# Mutating an antibody against a Bacillus anthracis EIIA domain

The target is the EIIA type-1 domain of the Bacillus anthracis PTS system glucose-specific EIIA component: DPVFAGRMMGDGVAIDPTEGVVVSPVDGEIVQLFHTKHAIGIKAKNGTEILIHVGLETVKMEGEGFEAHVSEGQAVKAGDKLISFDLELIREKAKSTITPIVITN

The starting binder is an antibody Fv: VH: QVELVQSGAEVKKPGESLKISCKGSGYDFTRHNIGWVRQAPGKGLEWMGIIYLRFGSTRYSPSFQGQVTISADKSISTAYLQWSSLKASDTAMYYCARTPEDSSGLDLAYWGQGTLVTVSS VL: DIALTQPASVSGSPGQSITISCTGTSSDIGEYILFSWYQQHPGKAPKLMIYEVSMRASGVSNRFSGSKSGNTASLTISGLQAEDEADYYCSSDVNFFTELVFGGGTKLTVL

In silico complex, binder last:
């Protein structure tokens, strides 16, 4: 089970995962999966638009240590696995595992 | 090759409406977001807002909320910035810009050439 | 609620290293702040140099590097060249990808 150290941040929350996996927080559809697989966009069935960014400075990892388990256009349910990632590699290369989950609308 | 081409300079009077455009080419227009940035003569950069093209929604800087409208027509790969009633203080250079390939944030990697808007009586 | 403060100007001689600072006003989000840096030559559109604190944008020389400590970002330019003379703006994603703020800009003069 991931250990959550959440903090409310404007229109979202930041979590600090203890396991290397992000699951969908909602039922919806994957509308954008970044080619580096460190970020993913979901449109919930109720219209809520959600962006998840794994780690804070993880763009510089250029996809190393990330694996997607879904594709753009795929329907998902809450709890479905989206992205797995190497927590220790993130700590080494990007330093922060803090993961924003943001409402964009 | 990613390119953003903005509409030409405008000279307007206070109270007039205006809609300026930003046409993207060389990439899949809907996969990347477009932000708008204002720069008054001799001043710094001001972020105005962004349109999330995959979602279709917009976010505005608090300073510009209710002052402008950001929109897009995906069928012609064009984003817009629009005023219903211009003020003299709207005189500035306006840039559109596209986010980087690998950023889910608001960073602006590819910039249009700018559209100079002059509002004077 | 976040403003970004930069020095108005900095200067250096060719071949030197210089650093431009960018400090966010105090809030409870300092550890979550991601900074970017833009270069603007007179009459030109800005150019993204650094994003997500330290990621160099495509085509940007490795003489440019970025870092942060707390709520202060630093842009370091090594081997200063005349072409580096420009205005430099930092920016931050102050509401996790929903609101961006620019600093006031720093004029770099190469003497």
């Amino acid at each position: 089970d991931p250990v959550f150290a959440g903090r409310m941040m404007g229109d979202g929350v930041a979590i600090d995962p203890t396991e290397g996996v992000v699951v969908s927080p909602v039922d919806g559809e994957i509308v954008q999966l970044f080619h580096t697989k460190h970020a993913i966009g979901i449109k919930a069935k109720n219209g809520t638009e959600i962006l998840i960014h794994v780690g804070l400075e993880t763009v510089k990892m250029e996809g190393e240590g990330f694996e997607a388990h879904v594709s753009e256009g795929q329907a998902v349910k809450a709890g479905d696995k989206l992205i797995s990632f190497d927590l220790e590699l993130i700590r080494e290369k990007a330093k922060s595992t803090i993961t924003p989950i943001v409402i964009t609308n | 090759q990613v390119e953003l081409v903005q509409s030409g300079a405008e000279v307007k009077k206070p109270g007039e409406s205006l809609k300026i455009s930003c046409k993207g080419s060389g990439y899949d227009f809907t996969r990347h977001n477009i932000g708008w940035v204002r720069q008054a003569p001799g001043k710094g950069l001001e972020w105005m807002g962004i349109i999330y093209l995959r979602f279709g929604s917009t976010r505005y800087s608090p300073s510009f909320q209710g002052q402008v409208t950001i929109s897009a027509d995906k069928s012609i790969s064009t984003a817009y910035l629009q005023w219903s009633s211009l003020k003299a203080s709207d005189t500035a250079m306006y840039y559109c810009a596209r986010t980087p390939e690998d950023s889910s944030g608001l960073d602006l990697a590819y910039w249009g050439q700018g559209t100079l808007v002059t509002v004077s009586s | 609620d976040i403003a970004l403060t930069q020095p108005a100007s900095v200067s250096g001689s060719p071949g030197q290293s210089i650093t431009i600072s960018c400090t966010g006003t105090s809030s409870d989000i300092g550890e979550y702040i991601l900074f970017s840096w833009y270069q603007q030559h007179p009459g030109k559109a800005p150019k993204l140099m650094i994003y997500e604190v330290s990621m160099r944008a495509s085509g940007v020389s490795n003489r440019f590097s970025g870092s942060k400590s707390g709520n202060t970002a630093s842009l370091t330019i090594s081997g200063l060249q005349a072409e580096d003379e420009a205005d430099y703006y930092c920016s931050s994603d102050v509401n996790f990808f929903t609101e961006l703020v620019f600093g006031g800009g720093t004029k770099l003069t190469v003497l």

The site combines nonpolar target residues, including Met9, Val31, Leu51, Leu56 and Val59, with the acidic Asp11, Glu49, Glu57 and Glu72. Numbering runs sequentially along each chain, without an antibody numbering scheme.

Every verdict on binding comes from a prediction, and the structures too are computed rather than measured. Each design is built from, and compared with, the best so far, called the incumbent.

1. Is predicted binding enhanced by mutating light-chain phenylalanine 97 to asparagine? No, it is essentially unaltered, and the incumbent stays. The ring lies against target Leu51, His53, Pro100 and Val102, whereas asparagine only grazes the first two. Gains elsewhere, including a salt bridge from heavy-chain Arg54 to target Glu72, may offset the loss.

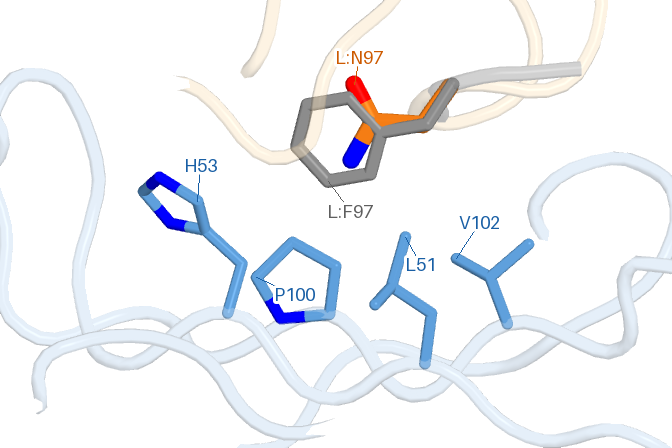
Light-chain phenylalanine 97 (old side chain, gray) to asparagine (new, orange), with target Leu51, His53, Pro100 and Val102 in blue. Each close-up shows one of several predicted models, with close polar atoms joined by dashes; the text goes by what most predictions agree on, which may be fewer bonds.

2. Can I order heavy-chain glutamate 101 to histidine and serine 103 to isoleucine, plus light-chain glutamate 52 to proline, without losing binding? Yes, binding is predicted to improve, and this design becomes the incumbent. Proline gives up hydrogen bonds to target His53 and the Val59 backbone, and rests against Glu57 and Val59. Both heavy-chain positions remain marginal contacts. Removing two negative charges may suit this acidic site, but no mutation can take the credit alone.

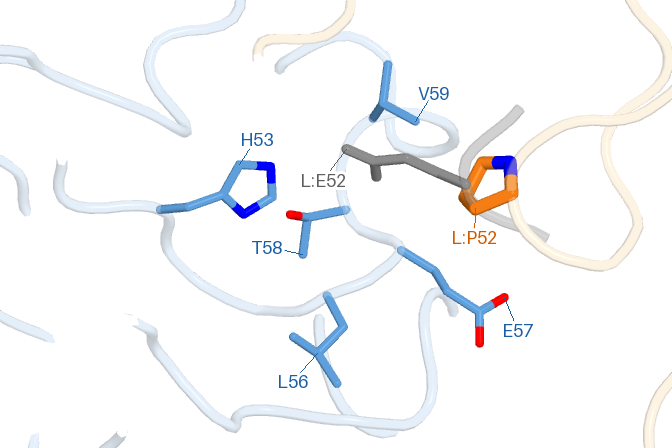
Light-chain glutamate 52 to proline, with target His53, Glu57 and Val59.

3. What is light-chain valine 53 to tyrosine likely to do to binding? The prediction is that it diminishes it, so valine stays. Tyrosine keeps the contact with target Glu57 and reaches Lys95, but heavy-chain Arg59 loses its hydrogen bond to the target Thr104 backbone. The bulkier ring may disturb the fit elsewhere.

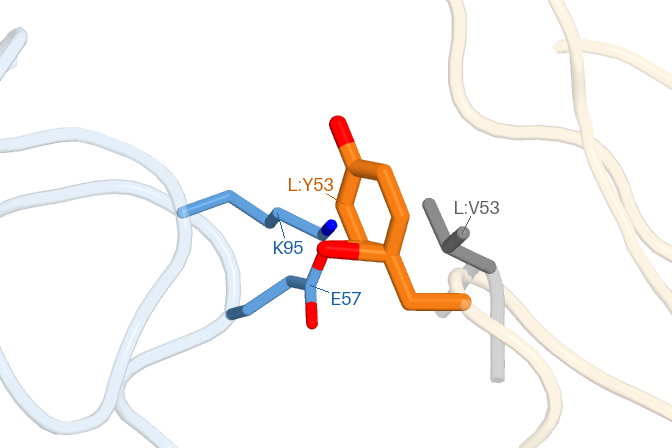
Light-chain valine 53 to tyrosine, with target Glu57 and Lys95.

4. Briefly, how does heavy-chain serine 57 to leucine affect binding? It severely impairs predicted binding and is dropped. Serine hydrogen-bonds to target Glu49 and the Thr104 backbone. Leucine's larger, nonpolar side chain cannot, which may be why the antibody has no reliable placement.

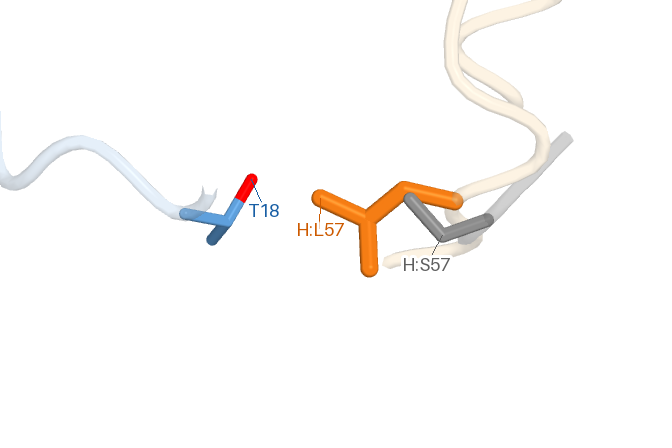
Heavy-chain serine 57 to leucine, with target Thr18 and the old binder overlaid on the new pose.

5. Stronger, weaker or unchanged: where do light-chain tyrosine 32 to valine, serine 54 to tyrosine and threonine 98 to isoleucine together belong? The design is predicted to be far weaker and is discarded. Light-chain Tyr32 lies against target Arg7, Leu56 and Ile98, while the other two positions hardly reach the target. Losing that ring is a plausible cause, but the mutations are not separated and the new pose is uncertain.

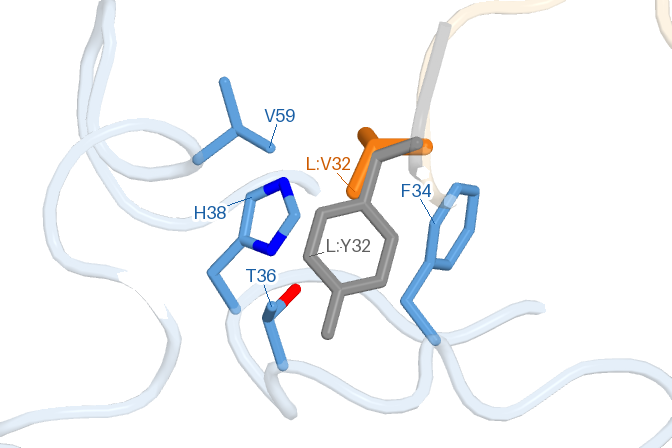
Light-chain tyrosine 32 to valine, overlaid in the new pose, with target Phe34, His38 and Val59.

6. If the incumbent acquires heavy-chain tyrosine 52 to arginine, which way does binding move? Sharply downward, by prediction, so tyrosine stays. Its ring rests on target Thr104, and the mutant finds no convincing pose. A flexible, charged chain may be a poor substitute for that flat surface.

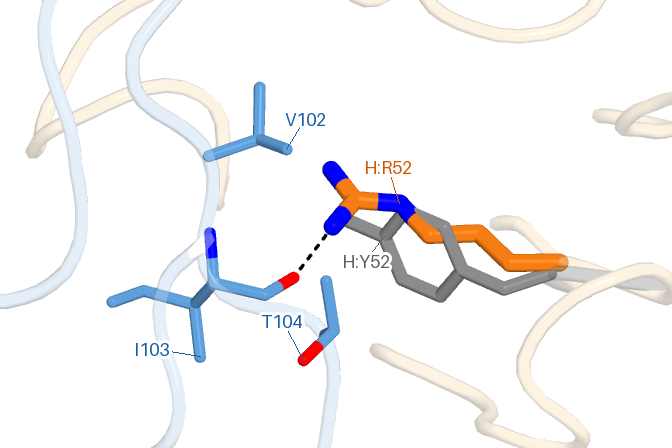
Heavy-chain tyrosine 52 to arginine, overlaid in the new pose, with target Val102, Ile103 and Thr104.

7. Is binding enhanced by heavy-chain arginine 59 to methionine? No, predicted binding is greatly diminished, and arginine stays. It forms a salt bridge with target Asp11 and hydrogen bonds to the backbone of Ile103 and Thr104. Methionine's side chain offers neither charge nor donors, which probably explains why the mutant cannot be placed with confidence.

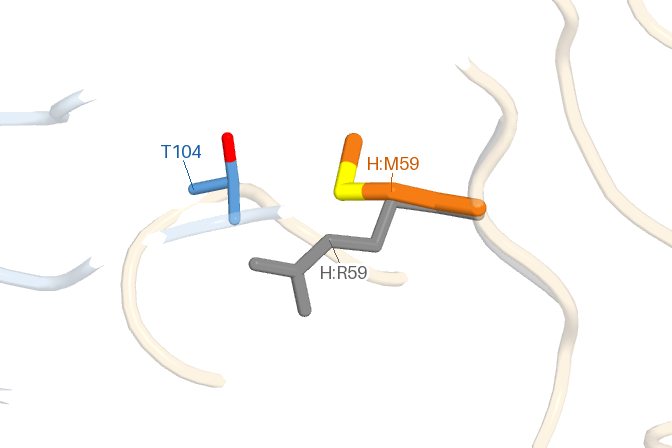
Heavy-chain arginine 59 to methionine, overlaid in the new pose, with target Thr104.

8. Can I order heavy-chain isoleucine 103 to valine with light-chain threonine 98 to isoleucine and keep binding? Yes, a slight improvement is predicted, and both join the incumbent. Two glancing contacts become closer ones, with valine against target Val59 and the new isoleucine against Asp11. Snugger packing at either position could account for the gain.

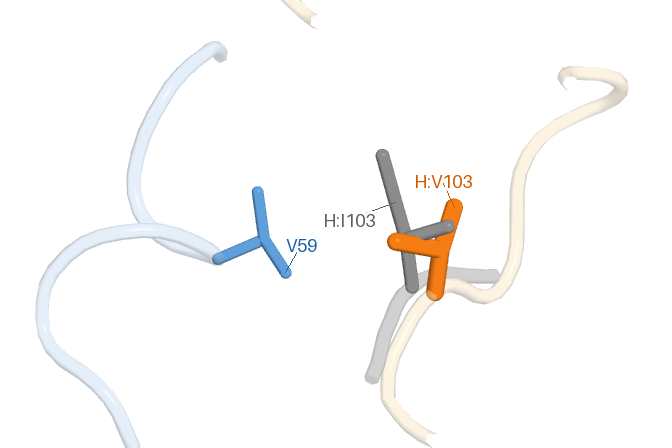
Heavy-chain isoleucine 103 to valine, with target Val59.

9. What is heavy-chain aspartate 102 to glutamate likely to do? It is expected to diminish binding greatly, so aspartate stays. Aspartate sits against target Val59, while the mutant's placement is unresolved. Since the charge is unchanged, the extra methylene may simply not fit.

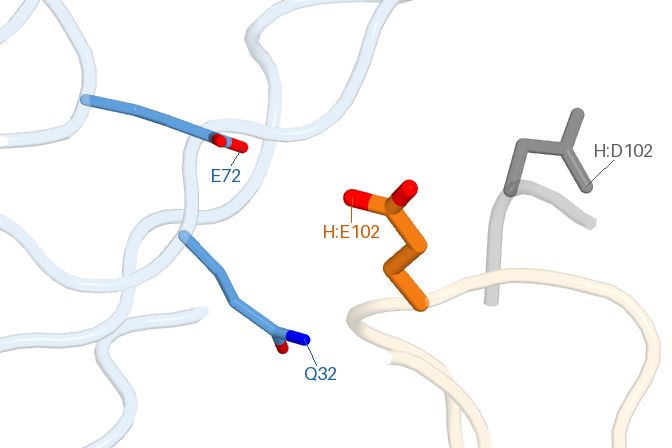
Heavy-chain aspartate 102 to glutamate, overlaid in the new pose, with target Gln32 and Glu72.

10. In short, what does light-chain leucine 34 to asparagine do? It impairs predicted binding and is dropped. Leucine touches target Leu56 and Glu57, and asparagine keeps only Glu57. The lost hydrophobic pairing apparently outweighs new hydrogen bonds from the light-chain backbone to target Arg7 and Lys95.

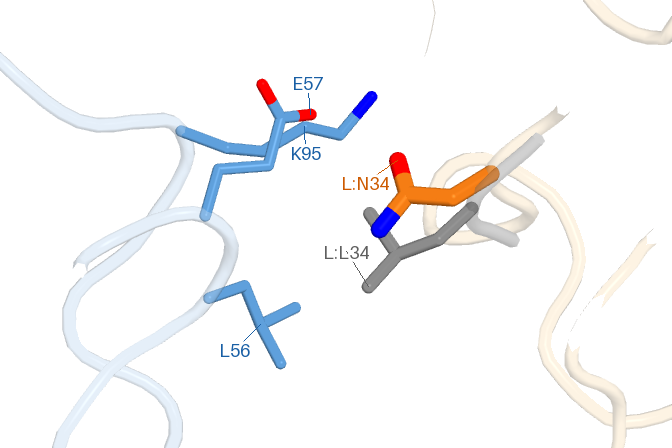
Light-chain leucine 34 to asparagine, with target Leu56, Glu57 and Lys95.

11. Does light-chain asparagine 95 to phenylalanine give a stronger binder, a weaker one or no change? It gives a slightly stronger predicted binder, which becomes the incumbent. The contact moves from target Met8 to Met9, whose nonpolar, sulfur-containing side chain plausibly suits an aromatic ring.

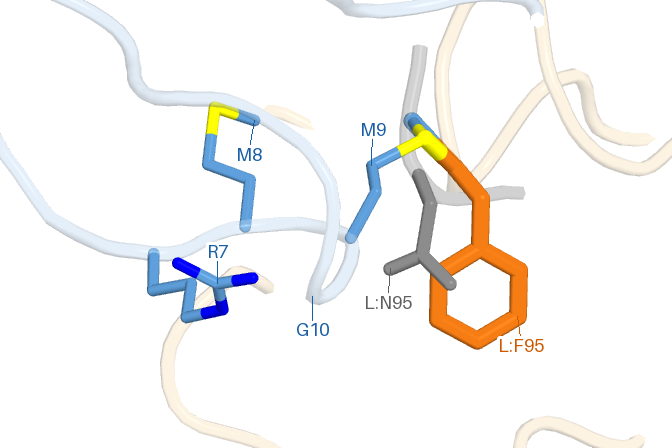
Light-chain asparagine 95 to phenylalanine, with target Met8 and Met9.

12. Suppose the incumbent acquires heavy-chain serine 57 to lysine and arginine 59 to tyrosine, plus light-chain phenylalanine 95 to isoleucine: where does binding go? Predicted binding falls steeply, and none is kept. The original residues engage target Glu49, Asp11 and Met9, respectively, and no dependable pose replaces that arrangement. Losing the arginine's salt bridge may contribute, as design 7 suggests.

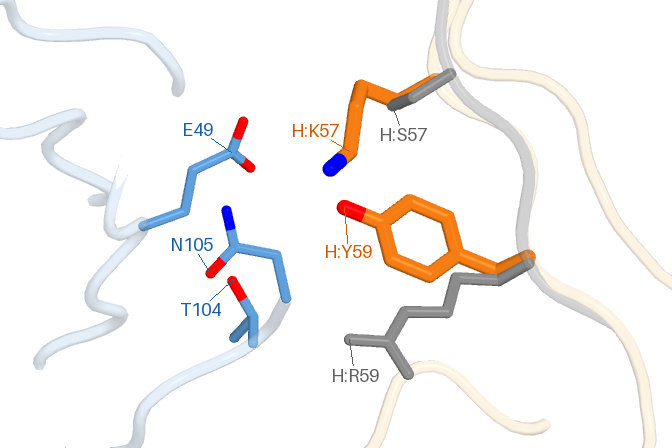
Heavy-chain arginine 59 to tyrosine and serine 57 to lysine, overlaid in the new pose, with target Glu49, Thr104 and Asn105.

13. Is binding enhanced by heavy-chain serine 57 to asparagine and arginine 59 to glutamate, with light-chain leucine 34 to tryptophan? No, computed binding is greatly diminished, and the incumbent stands. Glutamate could repel target Asp11, and the two larger replacements could crowd Glu49 and Leu56. The pose is too uncertain to distinguish these possibilities.

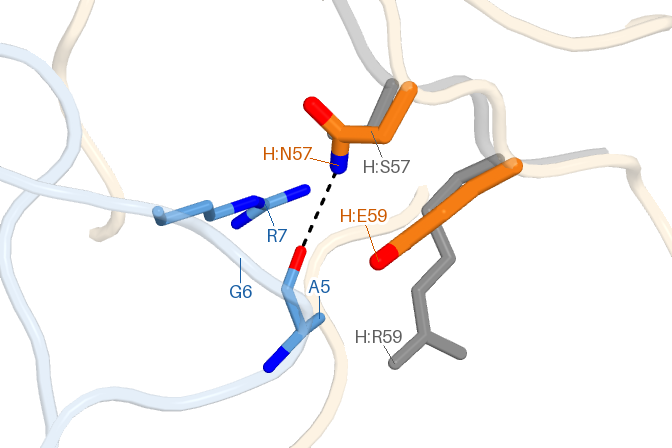
Heavy-chain arginine 59 to glutamate and serine 57 to asparagine, overlaid in the new pose, with target Ala5, Gly6 and Arg7.

14. Can I safely order heavy-chain phenylalanine 55 to leucine with light-chain phenylalanine 95 to asparagine? No, predicted binding drops sharply, and both rings stay. Leucine keeps target Val31, Gly41 and Glu49 and adds Thr104, but loses Ile42, Lys43 and Leu51. Asparagine still touches target Met9. The heavy-chain loss looks larger, though this pair cannot settle the cause.

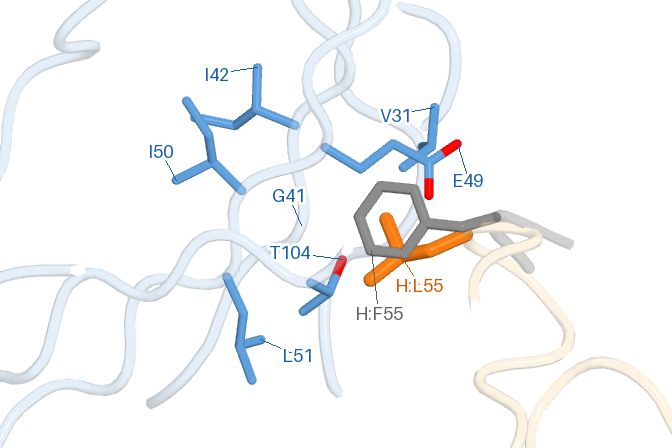
Heavy-chain phenylalanine 55 to leucine, with target Val31, Ile42, Glu49 and Leu51.

15. What is heavy-chain phenylalanine 55 to arginine likely to do? It greatly diminishes modelled binding and is discarded. The ring's broad contact with the target's strands gives way to an uncertain pose. Although target Glu49 is close, a positive charge probably sits poorly beside Val31, Leu51 and Lys43.

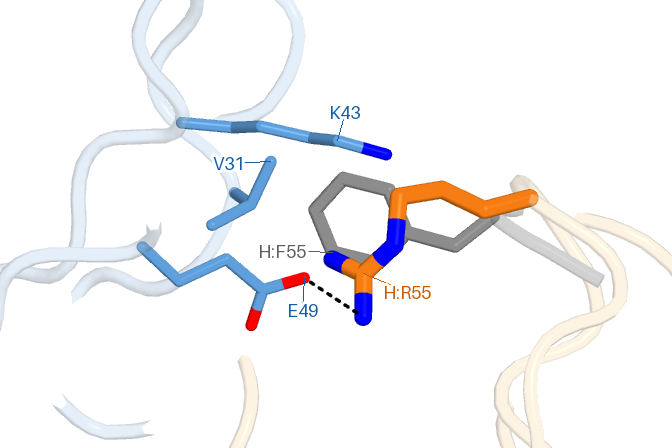
Heavy-chain phenylalanine 55 to arginine, overlaid in the new pose, with target Val31, Lys43 and Glu49.

16. Briefly, what follows from heavy-chain arginine 31 to asparagine and serine 104 to valine, plus light-chain phenylalanine 95 to leucine? Predicted binding is badly impaired, and the incumbent stays. The arginine forms a salt bridge with target Glu72, the serine meets Phe34 and the ring meets Met9. Losing the charge pair may matter, but with three mutations and no trustworthy pose, the cause remains open.

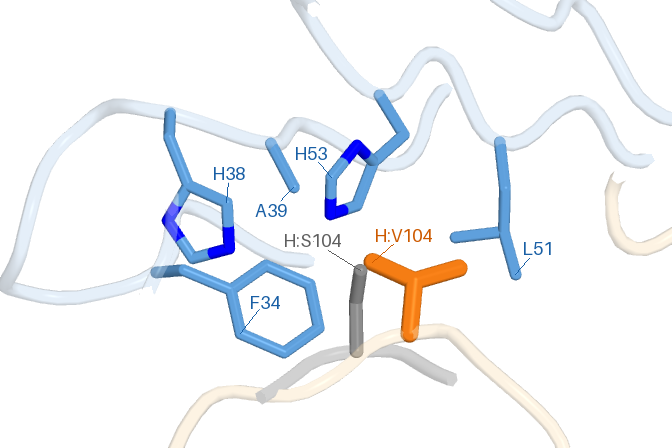
Heavy-chain serine 104 to valine, with target Phe34, His38, Leu51 and His53.

17. Stronger, weaker or unchanged: where does heavy-chain phenylalanine 55 to leucine belong on its own? It is predicted to be far weaker and is not kept. Contacts with target Ile42, Lys43 and Leu51 again disappear, and the pose shifts. This mutation alone is therefore enough for a large loss like that of design 14. With design 15, it suggests that the ring's size and shape matter beyond hydrophobicity.

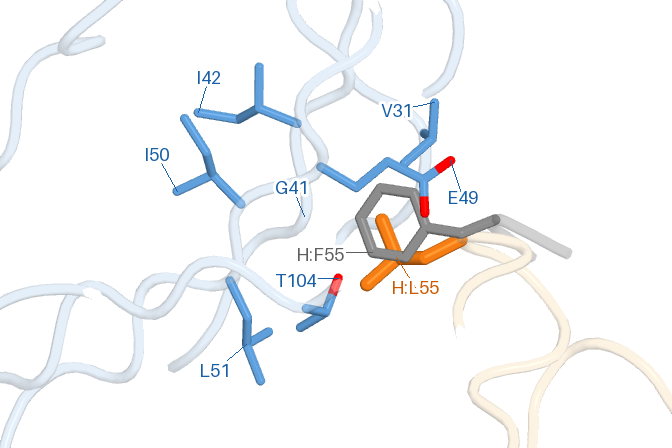
Heavy-chain phenylalanine 55 to leucine, with target Val31, Gly41, Leu51 and Thr104.

The best overall is design 11: VH: QVELVQSGAEVKKPGESLKISCKGSGYDFTRHNIGWVRQAPGKGLEWMGIIYLRFGSTRYSPSFQGQVTISADKSISTAYLQWSSLKASDTAMYYCARTPHDVSGLDLAYWGQGTLVTVSS VL: DIALTQPASVSGSPGQSITISCTGTSSDIGEYILFSWYQQHPGKAPKLMIYPVSMRASGVSNRFSGSKSGNTASLTISGLQAEDEADYYCSSDVFFFIELVFGGGTKLTVL

It differs from the start by heavy-chain His101 and Val103 and light-chain Pro52, Phe95 and Ile98. Its predicted binding is far better than the start's, with moderate confidence in the modelled interface.

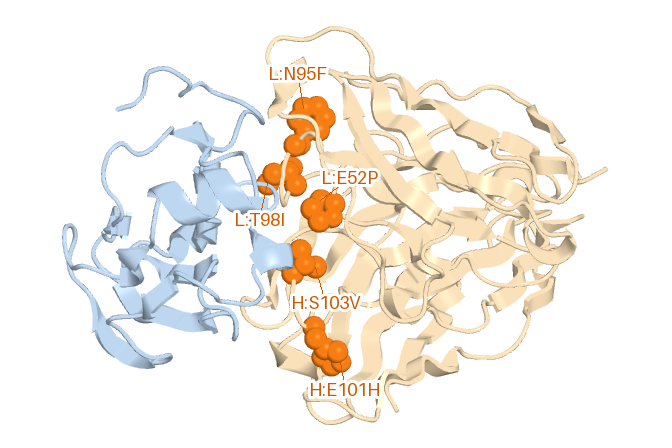
The final complex, with the target pale blue, the binder pale orange and side chains that differ from the start as orange spheres.

On the heavy chain, the predictions favor a phenylalanine ring at 55 across the target's strands, tyrosine at 52 against target Thr104, a small hydrogen-bonding serine at 57 beside target Glu49, and arginine at 59 paired with target Asp11. Compact heavy-chain Asp102 and Val103 appear to suit target Val59.

On the light chain, they favor nonpolar packing, with Leu34 against target Leu56 and Phe95 against target Met9. Support for light-chain Tyr32, Pro52 and Ile98, and for heavy-chain Arg31, His101 and Val103, comes only from combined mutations. Light-chain 97 tolerates asparagine.

The predictions argue against replacing the heavy-chain rings or Arg59, and against enlarging heavy-chain 57, heavy-chain 102 or light-chain 53. Even conservative swaps, such as aspartate to glutamate or phenylalanine to leucine, can carry a large predicted cost at this site.